A nanobody modelled against the hydrogenase maturation factor HypA

The starting design was a 116-residue nanobody that sat against a strand and a neighbouring helix of HypA from Blastopirellula, using mainly its CDR2 and the adjoining framework. All structures and outcomes here come from structure prediction rather than measurement, so real binding may differ.

The target sequence: MHERSLAQALLNQIAEIANAHPASKVVVIRISIGLFSGVEPELFRMALETMVPDSPYHDAKIEMGVVEIEAHCPQCDHRFPVKAFSFTCPRCGGQDTSVVQGEDLVLESLVLEEEASCPTTT

The starting nanobody: QVQLQESGGGLVQPGGSLRLSCAASGDVSSIRAIGWYRQSPGKQRELVATIYATGVTAHVYSVKGRFTISRENAKNAWYLQMNSLKPEDTGVYYCHALTRYKEHSWGQGTQVTVSS

Computed backbone of the complex, before any changes:
Amino acid sequence: MHERSLAQALLNQIAEIANAHPASKVVVIRISIGLFSGVEPELFRMALETMVPDSPYHDAKIEMGVVEIEAHCPQCDHRFPVKAFSFTCPRCGGQDTSVVQGEDLVLESLVLEEEASCPTTT
Amino acid sequence: QVQLQESGGGLVQPGGSLRLSCAASGDVSSIRAIGWYRQSPGKQRELVATIYATGVTAHVYSVKGRFTISRENAKNAWYLQMNSLKPEDTGVYYCHALTRYKEHSWGQGTQVTVSS
């Protein structure tokens, strides 16, 4: 899987949203990269940054974060970070936990700004 | 065809909070995006926030950090949590649905009034 292909898919997803709001400009792009996503964050950042200048979003701020693995214990209804690959609930010791965060590269959100249509002063 | 019904509007003081709800019925599996729009007197209806079936959200800058859009799939319901409300947020808030067939549906609107 090439980071460039993932970056292009992300840009296509952003374009679909931006095209639904043509009076608006994308001003912030927020992305999360899970530790278990199989995505190398710095390579993805580099790929995205080589492609964004040729896109309509060249002026947008890109906010990218790596998200840690988190799991949920159904016995305690407790969400906890997975450390040292321990999927055991730290509250009750239960082992029937499930991962709820950290497995995906995710477009989290866009922030839009209505473009000022500069009315002609004429 | 998708039908939408809003609720949760009301009168609130500046700095207060409201939570708007939008319930969908009909062909709800076709919904690609649910959005909230608002219309102040004498102005055009403007986007506030949208959430897509993928979970991606979009907000206008003026509500960033104050409003949160979310969904509850089990109930075919969507919410707009509005915090730190300002008089400028006053208006009629409409729920909007976009389907994968590019059809648009609108609710009847719910009044939000922010006044001291």

Residues are numbered sequentially along each chain, not by an antibody scheme. The nanobody ran alongside the target's strand much like an added strand of a sheet, with backbone hydrogen bonds from its Thr57 to the target's Glu108 and Leu110, from His59 to Leu110 and Leu112, and from Tyr61 to Leu112. Among its side chains, Val56 lay against the target's Ile17 and Leu107, Ala58 against Leu112, and Tyr61 and Lys64 against Val111.

On the helix side, the nanobody's Tyr52 rested on Ile17 and hydrogen bonded to His21, in the loop just beyond, which the framework residue Leu47 also touched. The nanobody's Glu46 sat near a like charge, the target's Glu114. Each round made a change to the incumbent, the best design up to that point, and was judged against it.

The first round tried T57A in CDR2, and the variant ranked worse. Thr57 had paired with the target's Glu108 and Leu110, whereas with alanine the nanobody could not be placed reliably. Alanine has the same backbone hydrogen-bonding groups, so the side chain presumably mattered too. Threonine branches at its beta carbon, which favors an extended strand, and it offers a hydroxyl that alanine lacks.

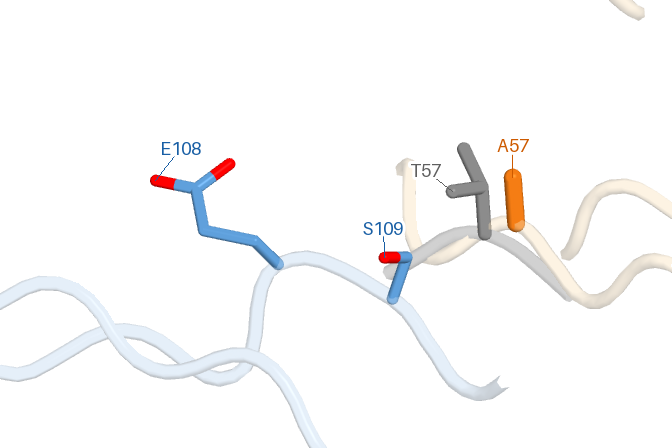
T57A near Glu108 and Ser109, with the old side chain in gray, the new one in orange and the target's residues in blue. Only one of the repeated predictions is pictured each time, with dashes for its possible hydrogen bonds; the discussion ignores those that don't recur across predictions.

Next door, V56G ranked far lower. Valine had covered the target's Ile17 and Leu107, bridging helix and strand, and the glycine variant had no dependable position on the target. Glycine removes that hydrophobic contact and loosens the backbone just where the strand pairing begins, and either effect could have contributed.

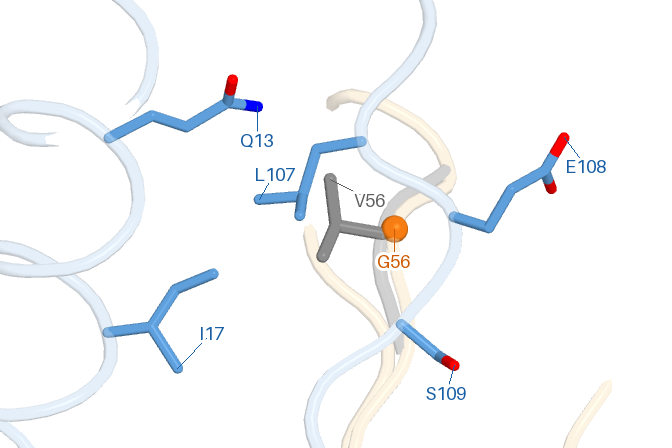
V56G laid onto the earlier design's pose, with the target's Gln13, Ile17, Leu107, Glu108 and Ser109.

T54A, also in CDR2, was predicted to diminish binding. Thr54 had only grazed Gln13 on the target's helix, yet with alanine the docking became uncertain. So faint a contact does not explain the loss, though the threonine may have helped to shape the CDR2 turn.

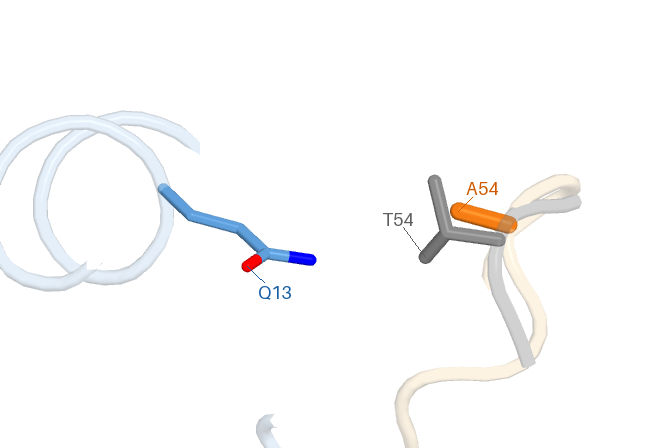
T54A beside the target's Gln13.

With Y52L, the design ranked much worse. The tyrosine had supplied both a broad face for the target's Ile17 and a hydrogen bond to His21, and the leucine variant gave no trustworthy complex. Leucine is hydrophobic, but it is shorter, is not flat and has no polar tip, so it probably could not stand in for both roles.

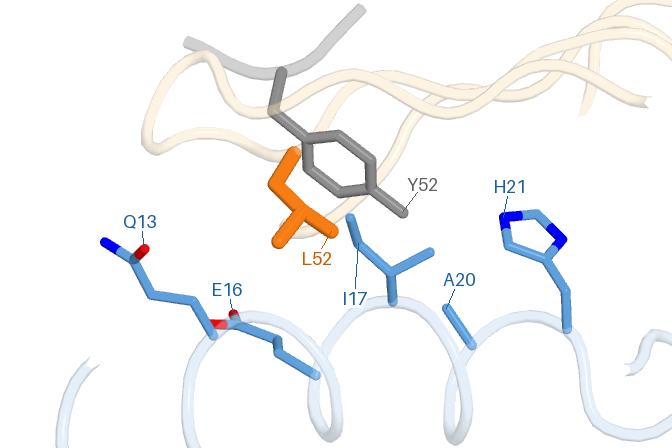
Y52L with the target's Gln13, Glu16, Ile17, Ala20 and His21.

Y52H ranked lower than the incumbent. Again the arrangement with Ile17 and His21 gave way to an uncertain placement. Histidine keeps a flat ring and can form hydrogen bonds, but its polar atoms lie closer to the backbone than tyrosine's hydroxyl does. It may have been too short to reach the same partner.

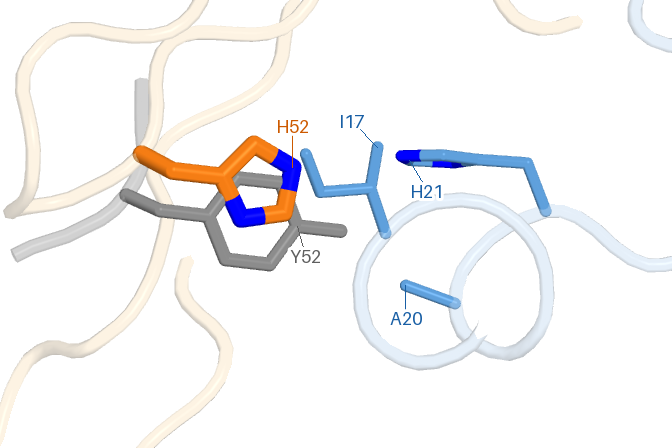
Y52H facing the target's Ile17, Ala20 and His21.

The next round made V56W, which was predicted to diminish binding greatly. Where valine had fitted against the target's Ile17 and Leu107, tryptophan left the nanobody without a well-defined seat. Taken with glycine, this suggested a space of limited size, in which a large ring could keep the two backbones from meeting.

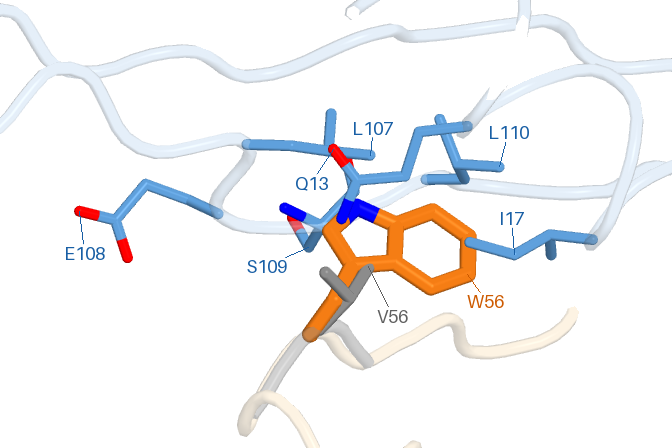
V56W overlaid on the earlier design's pose, among the target's Gln13, Ile17 and Leu107 through Leu110.

T50A, at the beginning of CDR2, left the ranking about where it was. Threonine had brushed the target's His21, and alanine did the same. The hydroxyl and extra methyl group apparently added little at this spot. With nothing gained, the incumbent kept Thr50.

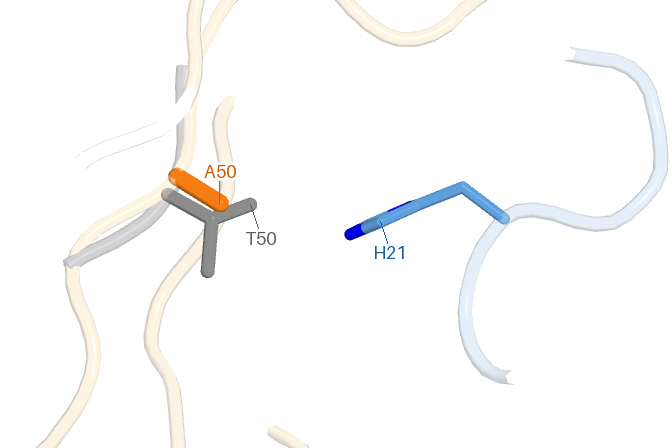
T50A next to the target's His21.

V56F ranked far worse. Valine's contacts with the target's Ile17 and Leu107 were again replaced by a docking too uncertain to interpret. Phenylalanine is smaller than tryptophan and wholly nonpolar, so hydrophobicity alone was evidently not enough. The results at this position were consistent with a need for a compact, branched side chain.

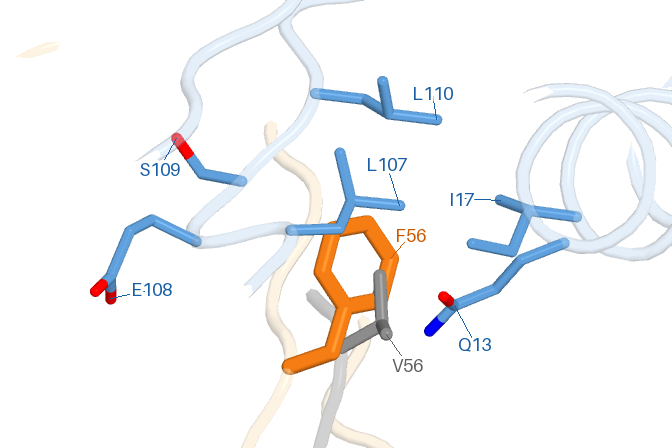
V56F with the target's Gln13, Ile17 and Leu107 through Leu110.

H59F, in the paired stretch of CDR2, ranked better and became the incumbent. Phenylalanine made the same backbone hydrogen bonds to the target's Leu110 and Leu112 that histidine had, so the contacts did not account for the gain. One possibility is that phenylalanine, which is generally more at home in a strand, steadied the conformation needed for pairing.

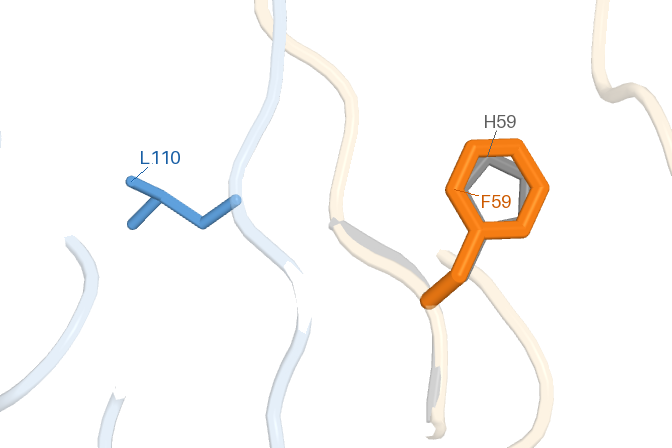
H59F alongside the target's Leu110.

On that background, Y52F was predicted to diminish binding sharply. Tyrosine had still been touching the target's Ile17 and bonding to His21, but the phenylalanine variant could not be positioned with any assurance. The two side chains differ only by a hydroxyl, which made this good evidence that the polar tip mattered, most likely through its bond to His21.

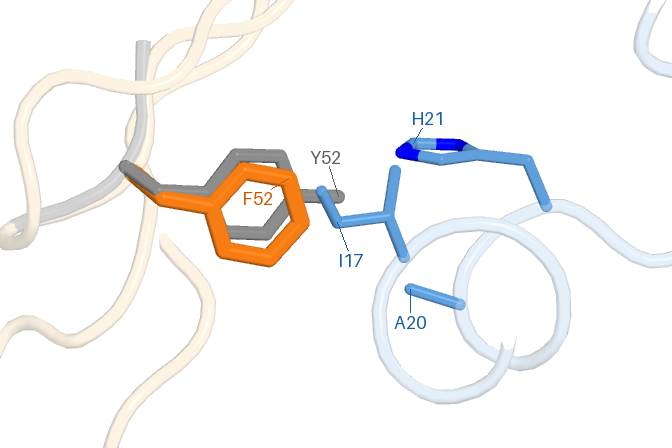
Y52F near the target's Ile17, Ala20 and His21.

K102G, in CDR3, ranked higher and was carried forward along with Phe59. Neither the lysine nor the glycine made a persistent contact with the target, so the interface offered no direct explanation. Glycine can adopt backbone angles that are difficult for other residues and might have eased the CDR3 loop, but that remains a guess.

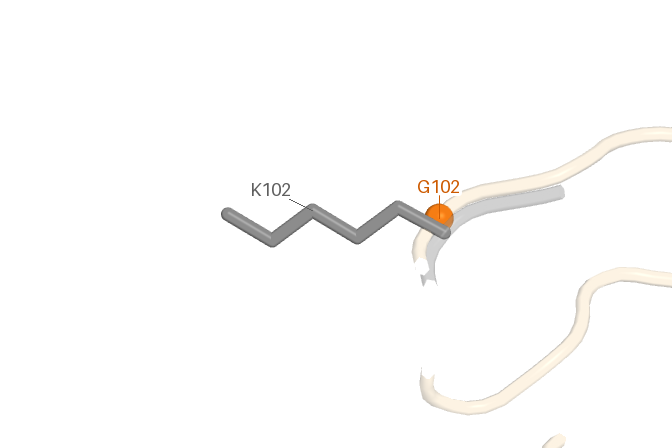
K102G, with no target residue close enough to be drawn.

In CDR1, R32P made no appreciable difference to the ranking. Arg32 in the incumbent had hydrogen bonded to the backbone of the target's Glu16, while proline had no lasting contact. A bond from a long, flexible side chain at the rim may have been worth little, or proline's rigidity may have offset its loss. The change was not kept.

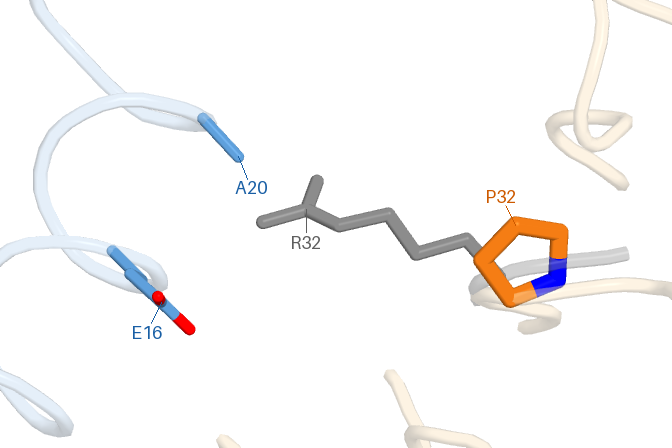
R32P with the target's Glu16 and Ala20.

A58H brought a large drop in rank. In this incumbent, Ala58 of CDR2 made only light contact with the target's Ile17, Leu110 and Leu112, and with histidine no convincing complex emerged. Those neighbours form a hydrophobic patch right beside the paired backbones. A polar ring was probably too bulky for it, too costly to bury, or both.

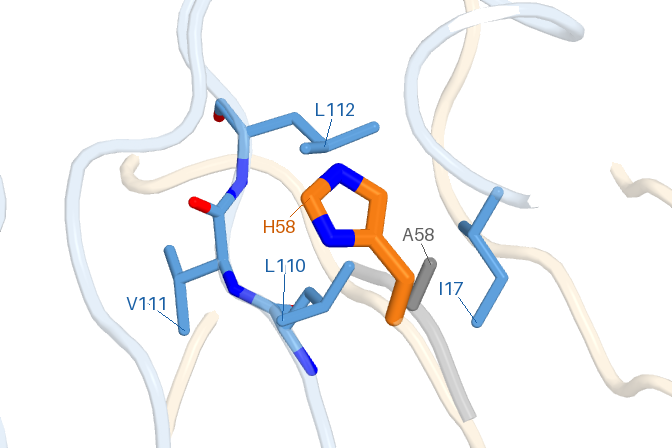
A58H superimposed on the earlier design's pose, with the target's Ile17, Leu110, Val111 and Leu112.

Y52L was then tried again, now with Phe59 and Gly102 in place, and it ranked far below the incumbent. As before, exchanging the tyrosine that met the target's Ile17 and His21 left the nanobody's position unresolved. The gains elsewhere had evidently not made that residue dispensable.

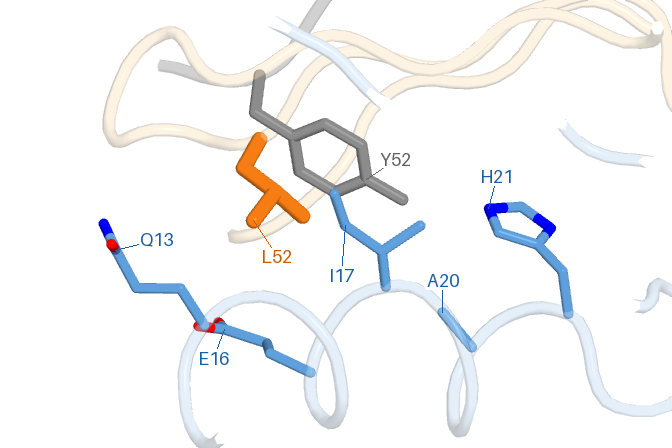
Y52L on the updated design, with the target's Gln13, Glu16, Ile17, Ala20 and His21.

Y52R ranked worse. This variant did keep an interpretable interface: arginine lay on the target's Ile17 and formed a salt bridge with Glu16, and the nanobody's Ala58 settled more closely onto Leu112. The hydrogen bond to His21 was gone, however, and the new contacts apparently did not repay it. Arginine and histidine both cost less than leucine or phenylalanine, which suggested that polarity helped here, although neither matched tyrosine's combination of ring and reach.

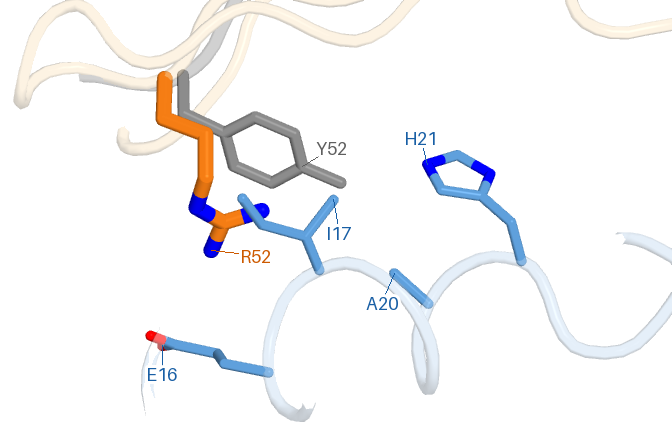
Y52R among the target's Glu16, Ile17, Ala20 and His21.

A58V was predicted to boost binding and became the incumbent. Alanine had only skimmed the target's Ile17, Leu110 and Leu112, whereas valine sat firmly against Leu112. The added methyl groups probably filled spare room without the bulk or polarity of histidine, and valine's preference for strands would also suit a residue in the middle of the pairing.

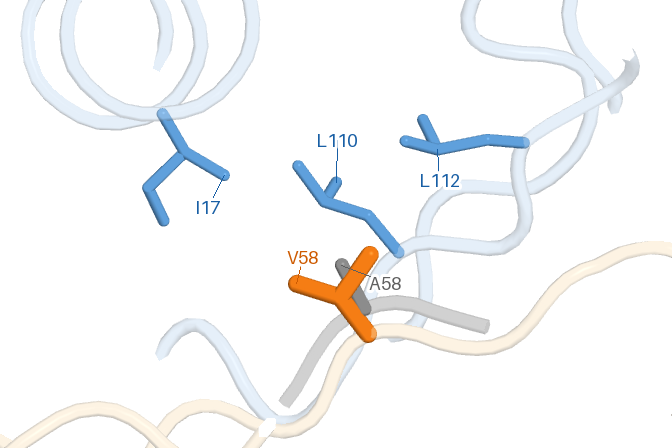
A58V against the target's Ile17, Leu110 and Leu112.

That design, carrying A58V, H59F and K102G, was the best of the run and ranked far better than the start.

Its sequence: QVQLQESGGGLVQPGGSLRLSCAASGDVSSIRAIGWYRQSPGKQRELVATIYATGVTVFVYSVKGRFTISRENAKNAWYLQMNSLKPEDTGVYYCHALTRYGEHSWGQGTQVTVSS

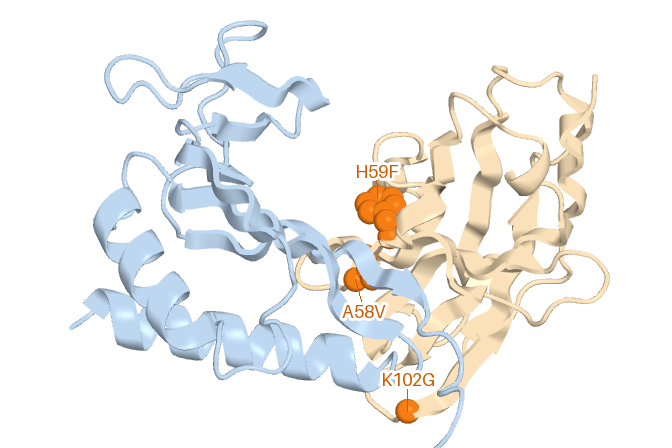
The whole final complex, with the target in pale blue, the nanobody in pale orange and the side chains that differ from the start as orange spheres.

Its interface was predicted with confidence and preserved the original strand pairing. The nanobody's Thr57 also showed a further hydrogen bond to the backbone of the target's Glu108, while Tyr61 reached Val27 and Lys64 reached Val28, both still touching Val111. These differences could not be assigned to any single change.

For this target, the predictions favored a binder that pairs its backbone with Glu108, Leu110 and Leu112 through positions 57, 59 and 61, with threonine preferred to alanine at 57 and phenylalanine to histidine at 59. They favored compact hydrophobic side chains facing the patch between helix and strand: valine at 56 for the target's Ile17 and Leu107, and valine at 58 for Leu112. At binder position 52 they favored tyrosine, whose ring can cover Ile17 while its hydroxyl reaches His21. Thr54 and Gly102 were also preferred, for reasons the contacts left unclear, while positions 32 and 50 tolerated the changes tried. The framework contacts, including the like-charge pairing of the binder's Glu46 with the target's Glu114, went untested. What the predictions argued against was glycine or an aromatic ring at 56, a bulky polar residue at 58, trimming Thr54 or Thr57 to alanine, and replacing Tyr52, above all with a purely nonpolar side chain.